# Nanobody substitutions at a helical site on an archaeal Rad51-like protein

A lysine stands out among the leucines and other nonpolar residues of a helical patch on the target, an archaeal DNA recombination and repair protein with a Rad51-like C-terminal domain. The binder is a nanobody (VHH) modelled against this patch. All structures and changes in binding come from prediction, not measurement.

Target sequence: MIRLALDKNPEQYSDENLSSIMKIIELNTLNSIMFSDPFLKTIFLNKLILKTNTPIFYLDFDLLYSGYVTSNIISLRNGVTLYRPTKDDWIKTLKTILLKLSENKSMLIMDSLNGLFNLHNEKKDAGRLINSYIMLLSCVAKMSNSCIVLSSITRKKNDEGWALSITGRHVIESNK

Starting nanobody: EVQLVESGGGLVQAGGSLRLSCVASGISISNHIMAWYRQPPGNERDWVATIYPKIKLYADSVKGRFTVSRDNAKNTLYLQMNSLEPEDTATYYCWDLEDQIWGQGTLVTVSS

A model of the two together, with the target as the first chain:
């Protein structure tokens, strides 16, 4: 797993930096990107999508990207399938994604880890469940030479930061 | 009522074999996405293997040594572990993705 962090520094969102990050993403199965600002996250993810030529499966847990598409602020690129999972259909969505990732080289965008946890807010063992999903998705993505981009938001400091490992042996649970 | 119960763990010498069982009760696990995870002492839970109706997937560290399988008639998930190494020492857990439940675990200790 590769971990990246982007703050409000405009140079981090330059075309040169995006090209560098794209090369890293293409070489790694699971890529965790931390953002300090949810709107800059959405702008960055859209720019990443536009530089990508493979099919993209976008899991929009935060509903911000979807809102921009619905309001015509962002035009959805051909080859992007946008999902808005709910508590009731998350398992069905996950099964669909697992199948599609196994078939062809693709990119999976999970936006965001924070929203995925909110989807499980009533579950006692949410951290273990979410780690299990991410490890399974990573395993399937590796099989098809696909990659995963997992976004997250950090507000102040990393007292409850998220760390993930994709060695195939462990996933670090959240501090919650 | 609904539970997964692992068994078959124990002490084994390096190079040995064990077969773990996970018996489901109160639910049918036929055609479910099922997995084995393991938690080494003092560490986090790691993924080991997954079985989906037509797909078996393995962590790199266990490929060629472990085999996951399912017996629908016995409502049981298996993990055949061969060529065991001390690094395989862990509590092994059965997981049902669709029902979002874990078993209680079975301890495997591999001595050098």
């Amino acid at each position: 797993m590769i971990r990246l962090a982007l703050d409000k520094n405009p140079e981090q969102y330059s075309d040169e930096n995006l090209s560098s990050i794209m090369k890293i993403i293409e070489l790694n199965t699971l890529n965790s990107i931390m953002f300090s600002d949810p709107f800059l996250k959405t702008i960055f993810l859209n720019k990443l999508i536009l530089k990508t030529n493979t099919p993209i499966f976008y899991l929009d847990f935060d509903l911000l990207y979807s809102g921009y598409v619905t309001s015509n602020i962002i035009s959805l690129r051909n080859g992007v399938t946008l999902y808005r999972p709910t508590k009731d259909d998350w398992i069905k969505t996950l099964k669909t994604i697992l199948l599609k990732l196994s078939e062809n080289k693709s990119m999976l965008i999970m936006d965001s880890l924070n929203g995925l946890f909110n989807l499980h807010n009533e579950k006692k063992d949410a951290g273990r469940l979410i780690n299990s999903y991410i490890m399974l998705l990573s395993c399937v993505a590796k099989m098809s030479n696909s990659c995963i981009v997992l976004s997250s938001i950090t507000r102040k400091k990393n007292d409850e930061g998220w760390a993930l490992s994709i060695t195939g042996r462990h996933v670090i649970e959240s501090n919650k | 009522e609904v539970q997964l119960v692992e068994s078959g763990g124990g002490l084994v010498q390096a190079g040995g074999s064990l077969r773990l069982s996970c018996v489901a009760s109160g639910i049918s696990i036929s055609n479910h996405i099922m997995a084995w995870y393991r938690q080494p002492p003092g560490n986090e839970r790691d993924w080991v293997a997954t079985i989906y109706p037509k797909i078996k997937l393995y962590a790199d560290s266990v490929k060629g040594r472990f085999t996951v399988s399912r017996d629908n008639a016995k409502n049981t998930l298996y993990l055949q572990m061969n060529s065991l190494e001390p690094e395989d020492t862990a509590t092994y857990y059965c997981w049902d993705l669709e029902d979002q439940i874990w078993g209680q675990g079975t301890l495997v200790t591999v001595s050098s």

Numbering is sequential along each chain and follows no antibody scheme. Each design is built on, and compared with, the best one so far, called the template. Substitutions are always in the nanobody.

## 1. H32N and Q100L

H32 in CDR1 has no stable contact, while Q100 in CDR3 lies against target I91 and L129 and hydrogen-bonds to K123 and Y133. The pair is computed to be unfavorable, and no reliable binding pose emerges. Leucine may suit the partly polar surroundings of position 100 poorly, although H32N could also be responsible.

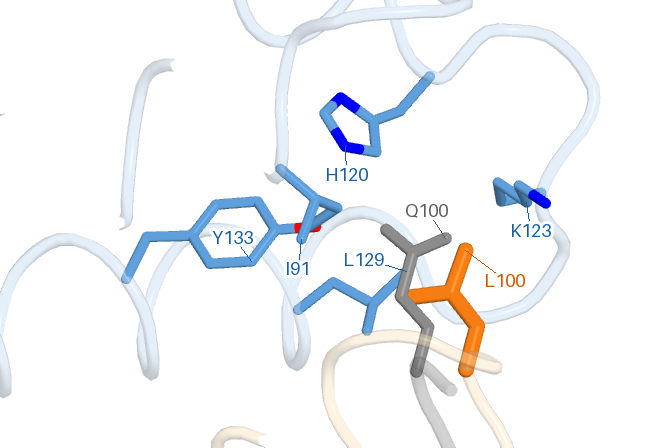
Q100L near target K123, L129 and Y133, with the old side chain in gray, the new one in orange and target residues in blue. Throughout, dashed lines are the polar contacts of just the one model drawn; some don't hold up in repeat predictions, and the text doesn't count them.

## 2. Y52W and E98D

Y52 in CDR2 only grazes target K95, with which E98 in CDR3 forms a salt bridge. Together the substitutions are computed to be favorable, and both enter the template. W52 reaches target L98, and the shorter D98 keeps the salt bridge. The added nonpolar contact may help, but neither change is tested alone.

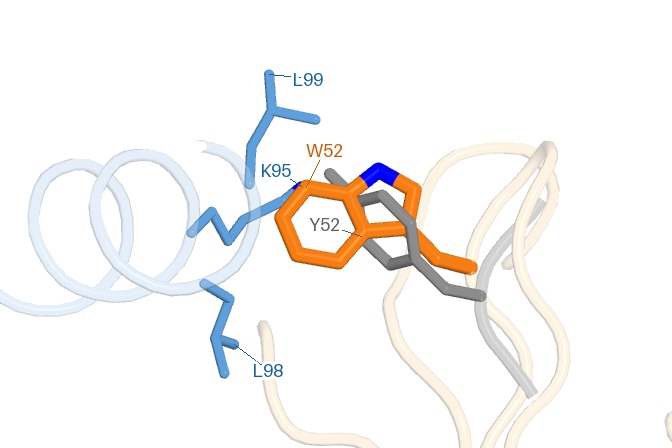
Y52W beside target K95, L98 and L99.

## 3. L57F and W95Y

L57 in CDR2 rests on target M143, and W95 in CDR3 covers target L129, S132 and Y133. This design is computed to be strongly unfavorable and cannot be placed with confidence. Phenylalanine may fit poorly where leucine sat, or tyrosine may fail to replace the broad face of tryptophan.

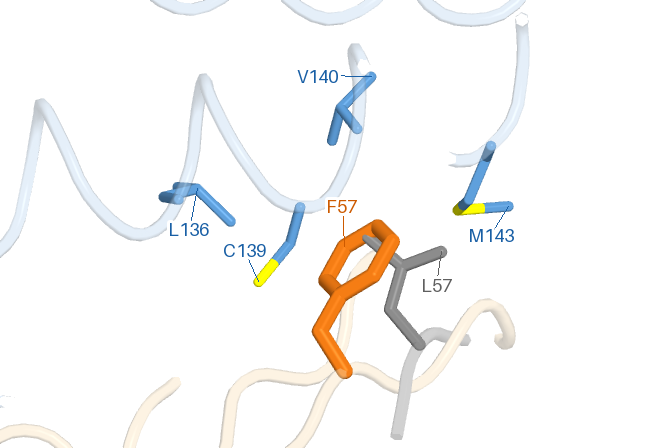
L57F with target L136, C139, V140 and M143.

## 4. I33Y

I33 in CDR1 lies against target K95. Its replacement is computed to be roughly neutral, so the template stands. Y33 keeps that contact, and framework W47 adds one with target M143. The position appears to tolerate a ring here without profiting from it.

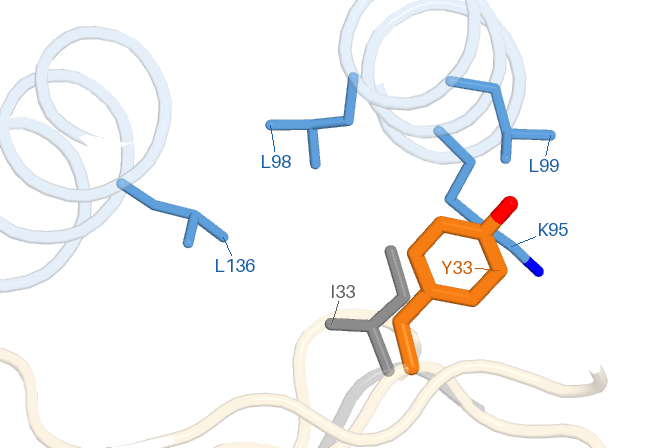
I33Y near target K95, L98 and L136.

## 5. N31D and I33L

Both CDR1 residues meet target K95, N31 only marginally. The combination is computed to be favorable and is carried forward. D31 and L33 touch the lysine much as their predecessors did, while nanobody W52 loses target L98. These contacts do not explain the gain, though longer-range attraction between aspartate and lysine could contribute.

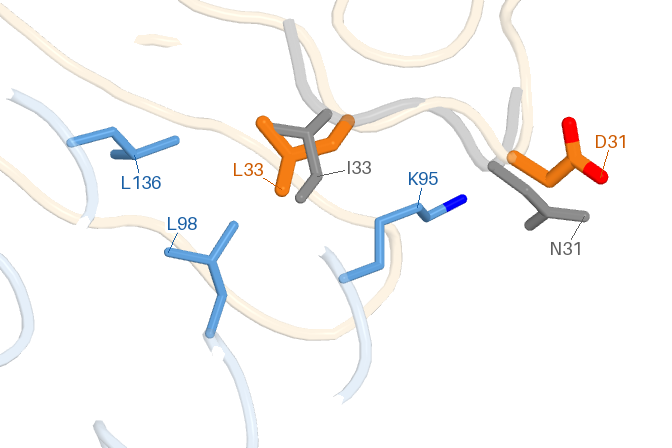
I33L and N31D with target K95, L98 and L136.

## 6. L33P and L57S

The two leucines contact target K95 and M143, respectively. Replacing them is computed to be strongly unfavorable and leaves no dependable pose. Proline could distort CDR1, and serine offers little surface to a nonpolar patch; either might account for the loss.

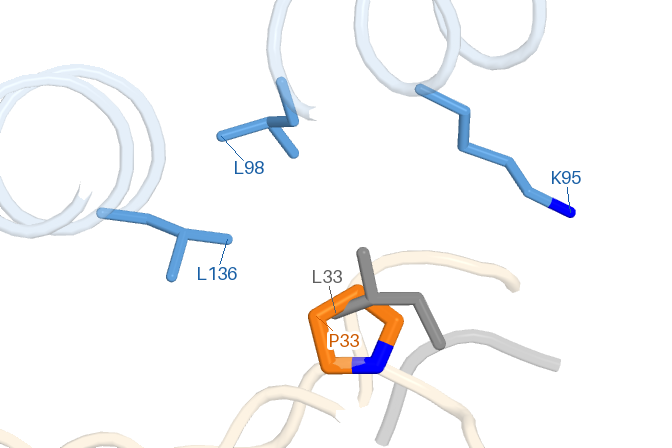
L33P near target K95, L98 and L136.

## 7. I55F and D98A

I55 in CDR2 brushes target L99, and nanobody D98 holds the salt bridge to target K95. The result is computed to be unfavorable. F55 only skims target L99 and S102, and A98 scarcely reaches target I91, although nanobody W52 regains target L98. The missing salt bridge is a plausible cause, but its effect cannot be separated from that of I55F.

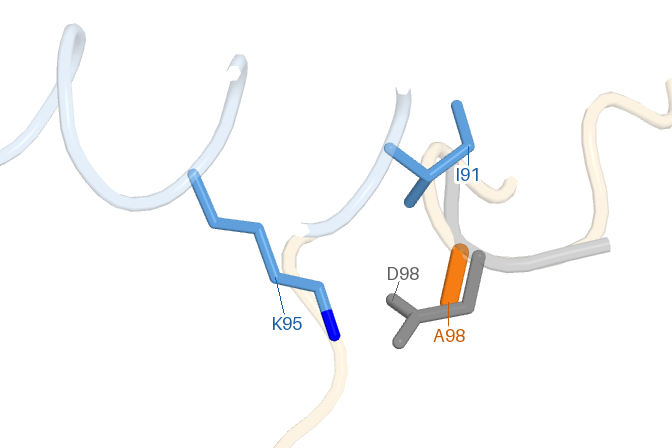
D98A beside target I91 and K95.

## 8. D31E and L33M

In the template, D31 sits at the fringe of target K95 and L33 presses against it. Lengthening both side chains is computed to be unfavorable. E31 remains peripheral, M33 moves to target L98 and L136, and nanobody L97 loses target Y133. The rearrangement in CDR1 may come at the expense of CDR3 packing.

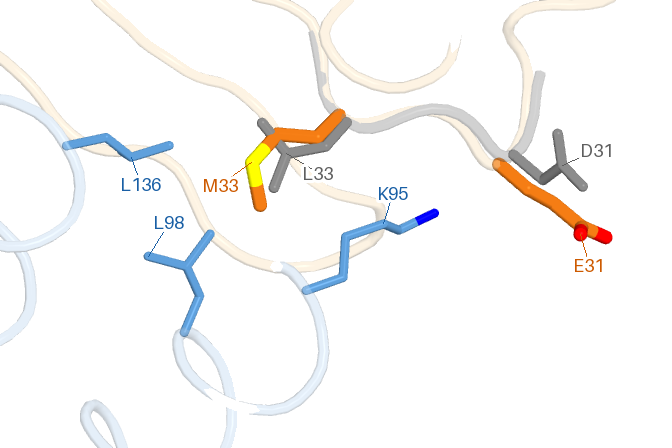
L33M and D31E with target K95, L98 and L136.

## 9. Q100D

Q100 contacts target I91 and L129 and, in this template, hydrogen-bonds to target H120, K123 and Y133. This single substitution is computed to be strongly favorable and joins the template.

D100 gives up those hydrogen bonds, stays against target L129 and forms a salt bridge with target R128. The pose shifts: nanobody D31 gains a backbone hydrogen bond to target K95, L33 reaches target L98, and L57 reaches target C139. Framework Y37 loses its hydrogen bond and packing with target S132, and framework R45 is no longer close to target R128. Exchanging repulsion between two arginines for a complementary charge pair probably explains much of the gain.

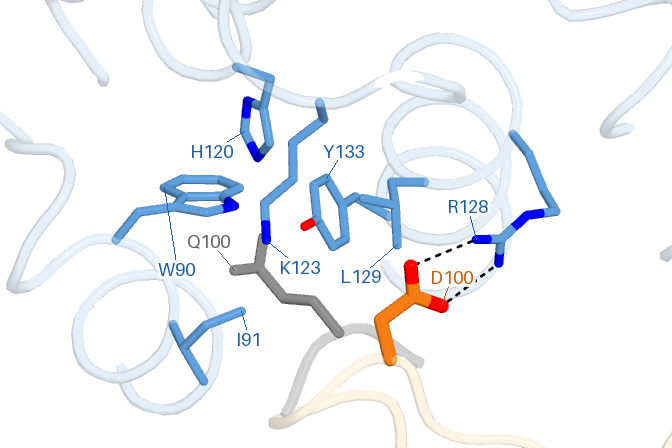
Q100D among target H120, K123, R128, L129 and Y133.

## 10. L33D and W52Y

L33 now contacts target K95 and L98, and W52 contacts target K95 and L99. These changes are computed to be strongly unfavorable, with no trustworthy pose. Burying a carboxylate near target L98 may be costly despite the adjacent lysine, and the return to tyrosine may add to the penalty.

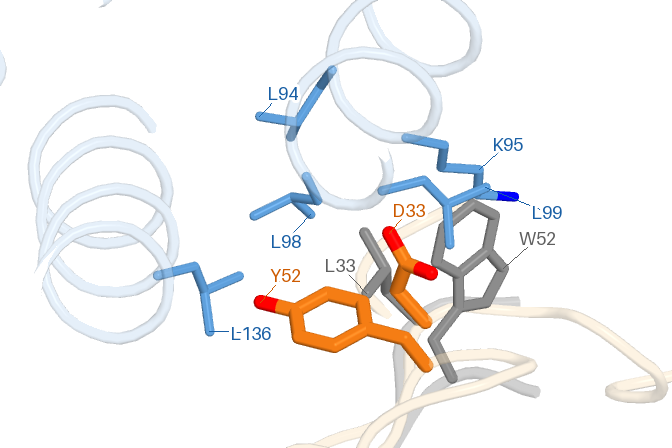
W52Y and L33D near target K95, L98 and L99, with the variant laid onto the earlier design's pose.

## 11. I55M and L57I

I55 lightly touches target L98 and L99, while L57 sits on target C139 and V140. The design is computed to be about neutral and is not retained. M55 engages target S102, V140 and M143, and I57 meets target L136 and C139. This surface seems to accept different aliphatic shapes, and extra contact need not improve predicted binding.

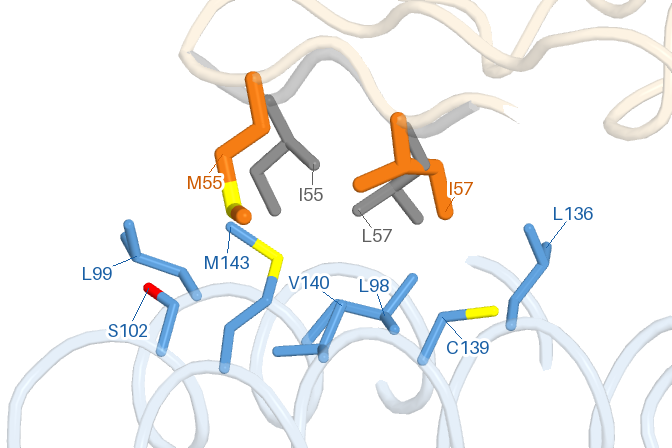
L57I and I55M with target S102, L136, C139, V140 and M143.

## 12. W52L and I55L

W52 lies across target K95 and L99, with I55 at the edge of target L98 and L99. Leucine at both positions is computed to be favorable, giving a new template. Both leucines contact target L98, and L52 also retains target K95. Nanobody L33 loses target L98, but W47 gains target L136, and nanobody L97 and D98 gain target I91. A more compact CDR2 surface may let neighboring residues settle closer.

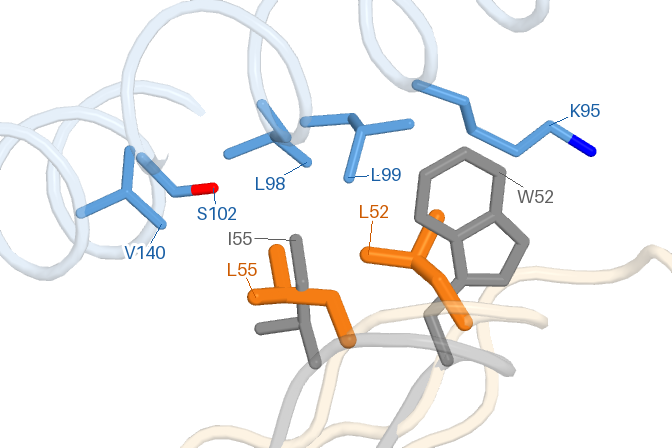
W52L and I55L beside target K95, L98 and L99.

## 13. S28I and S30E

Neither CDR1 serine has a lasting contact with the target. Their replacement is computed to be essentially neutral, and the template is unchanged. I28 and E30 also stay clear of the interface, which probably explains the indifference.

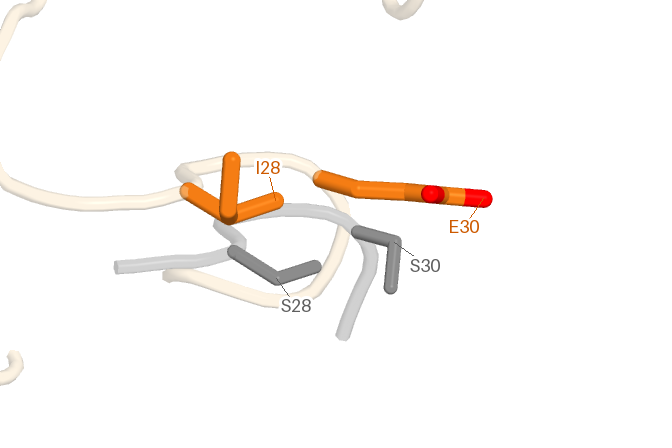
S28I and S30E, with no target residue close enough to be drawn.

## 14. L57D and L97I

L57 spans target C139, V140 and M143, and L97 in CDR3 contacts target I91 and Y133. The pair is computed to be strongly unfavorable, and the pose becomes uncertain. A charge against the nonpolar patch is the likelier cause, though altered branching at position 97 may also matter.

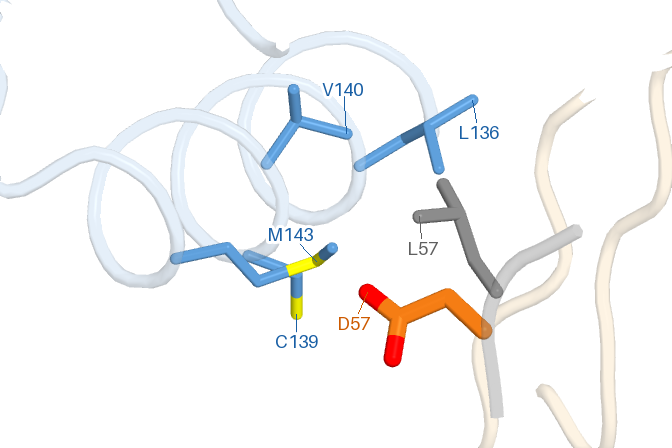
L57D near target C139, V140 and M143.

## 15. K54D and L55Y

In CDR2, K54 leans on target L99 and L55 on target L98. Changing both is computed to be strongly unfavorable. D54 makes no steady contact, and Y55 only grazes target L99. The loss probably reflects this part of the loop releasing the two target leucines.

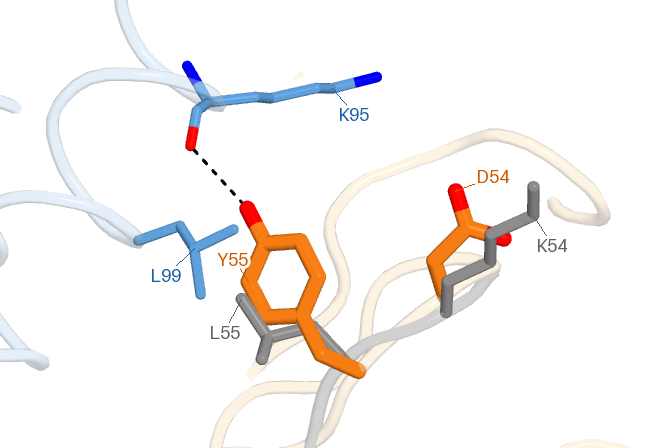
L55Y and K54D near target K95 and L99, with the old binder laid onto the new pose.

## 16. L33F and D100Y

L33 now rests on target L136, while D100 pairs with target R128 and touches L129. The two aromatic substitutions are computed to be strongly unfavorable and yield no reliable pose. Removing the salt bridge is the more likely cause, since position 33 tolerates a ring in design 4, albeit before the pose shift.

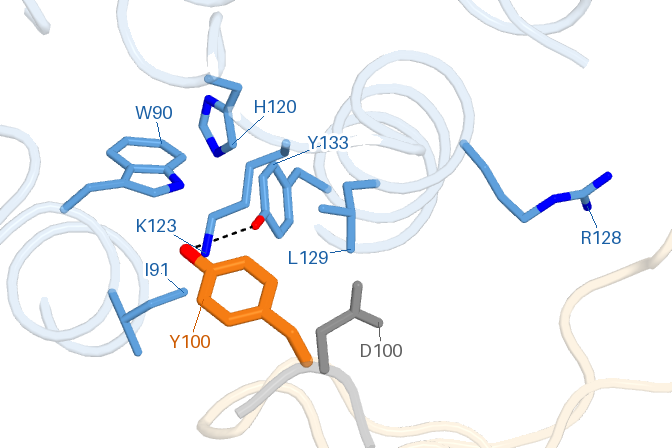
D100Y among target K123, R128, L129 and Y133.

## The final design

Design 12 is the best overall, carrying N31D, I33L, Y52L, I55L, E98D and Q100D relative to the start. Together these are computed to be strongly favorable, and the interface is predicted with confidence.

Final nanobody: EVQLVESGGGLVQAGGSLRLSCVASGISISDHLMAWYRQPPGNERDWVATILPKLKLYADSVKGRFTVSRDNAKNTLYLQMNSLEPEDTATYYCWDLDDDIWGQGTLVTVSS

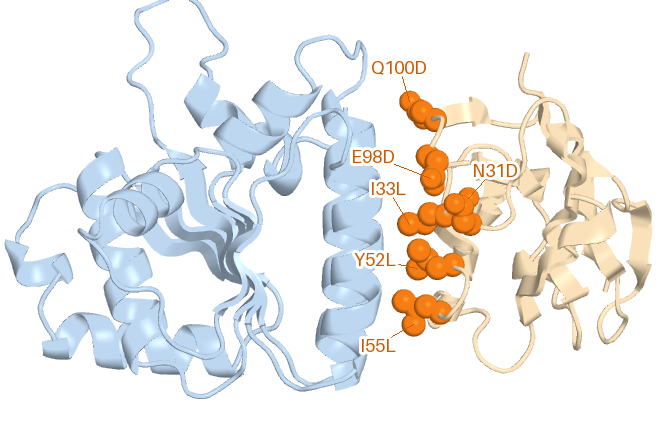
The final complex, with the target in pale blue, the binder in pale orange and side chains that differ from the start as orange spheres.

## What the target wants from a binder

The predictions favor a nonpolar interface bordered by acidic side chains. The clearest preference is for aspartate at nanobody position 100, paired with target R128. Nanobody D98 forms a salt bridge with target K95, and D31 adds a backbone hydrogen bond to the same lysine, though these positions change only alongside others.

For packing, the predictions favor leucine at nanobody positions 33, 52, 55 and 57, covering the target from K95 and L98 across to L136, C139, V140 and M143. Nanobody K54 contacts target L99, while nanobody W47, T50, W95 and L97 complete the interface; W47 and T50 are never varied.

The changes to avoid, all inferred from paired substitutions, are removing the acid at 98 or 100, placing aspartate or proline at 33, making 57 polar, and introducing aromatic rings at 55 or 57.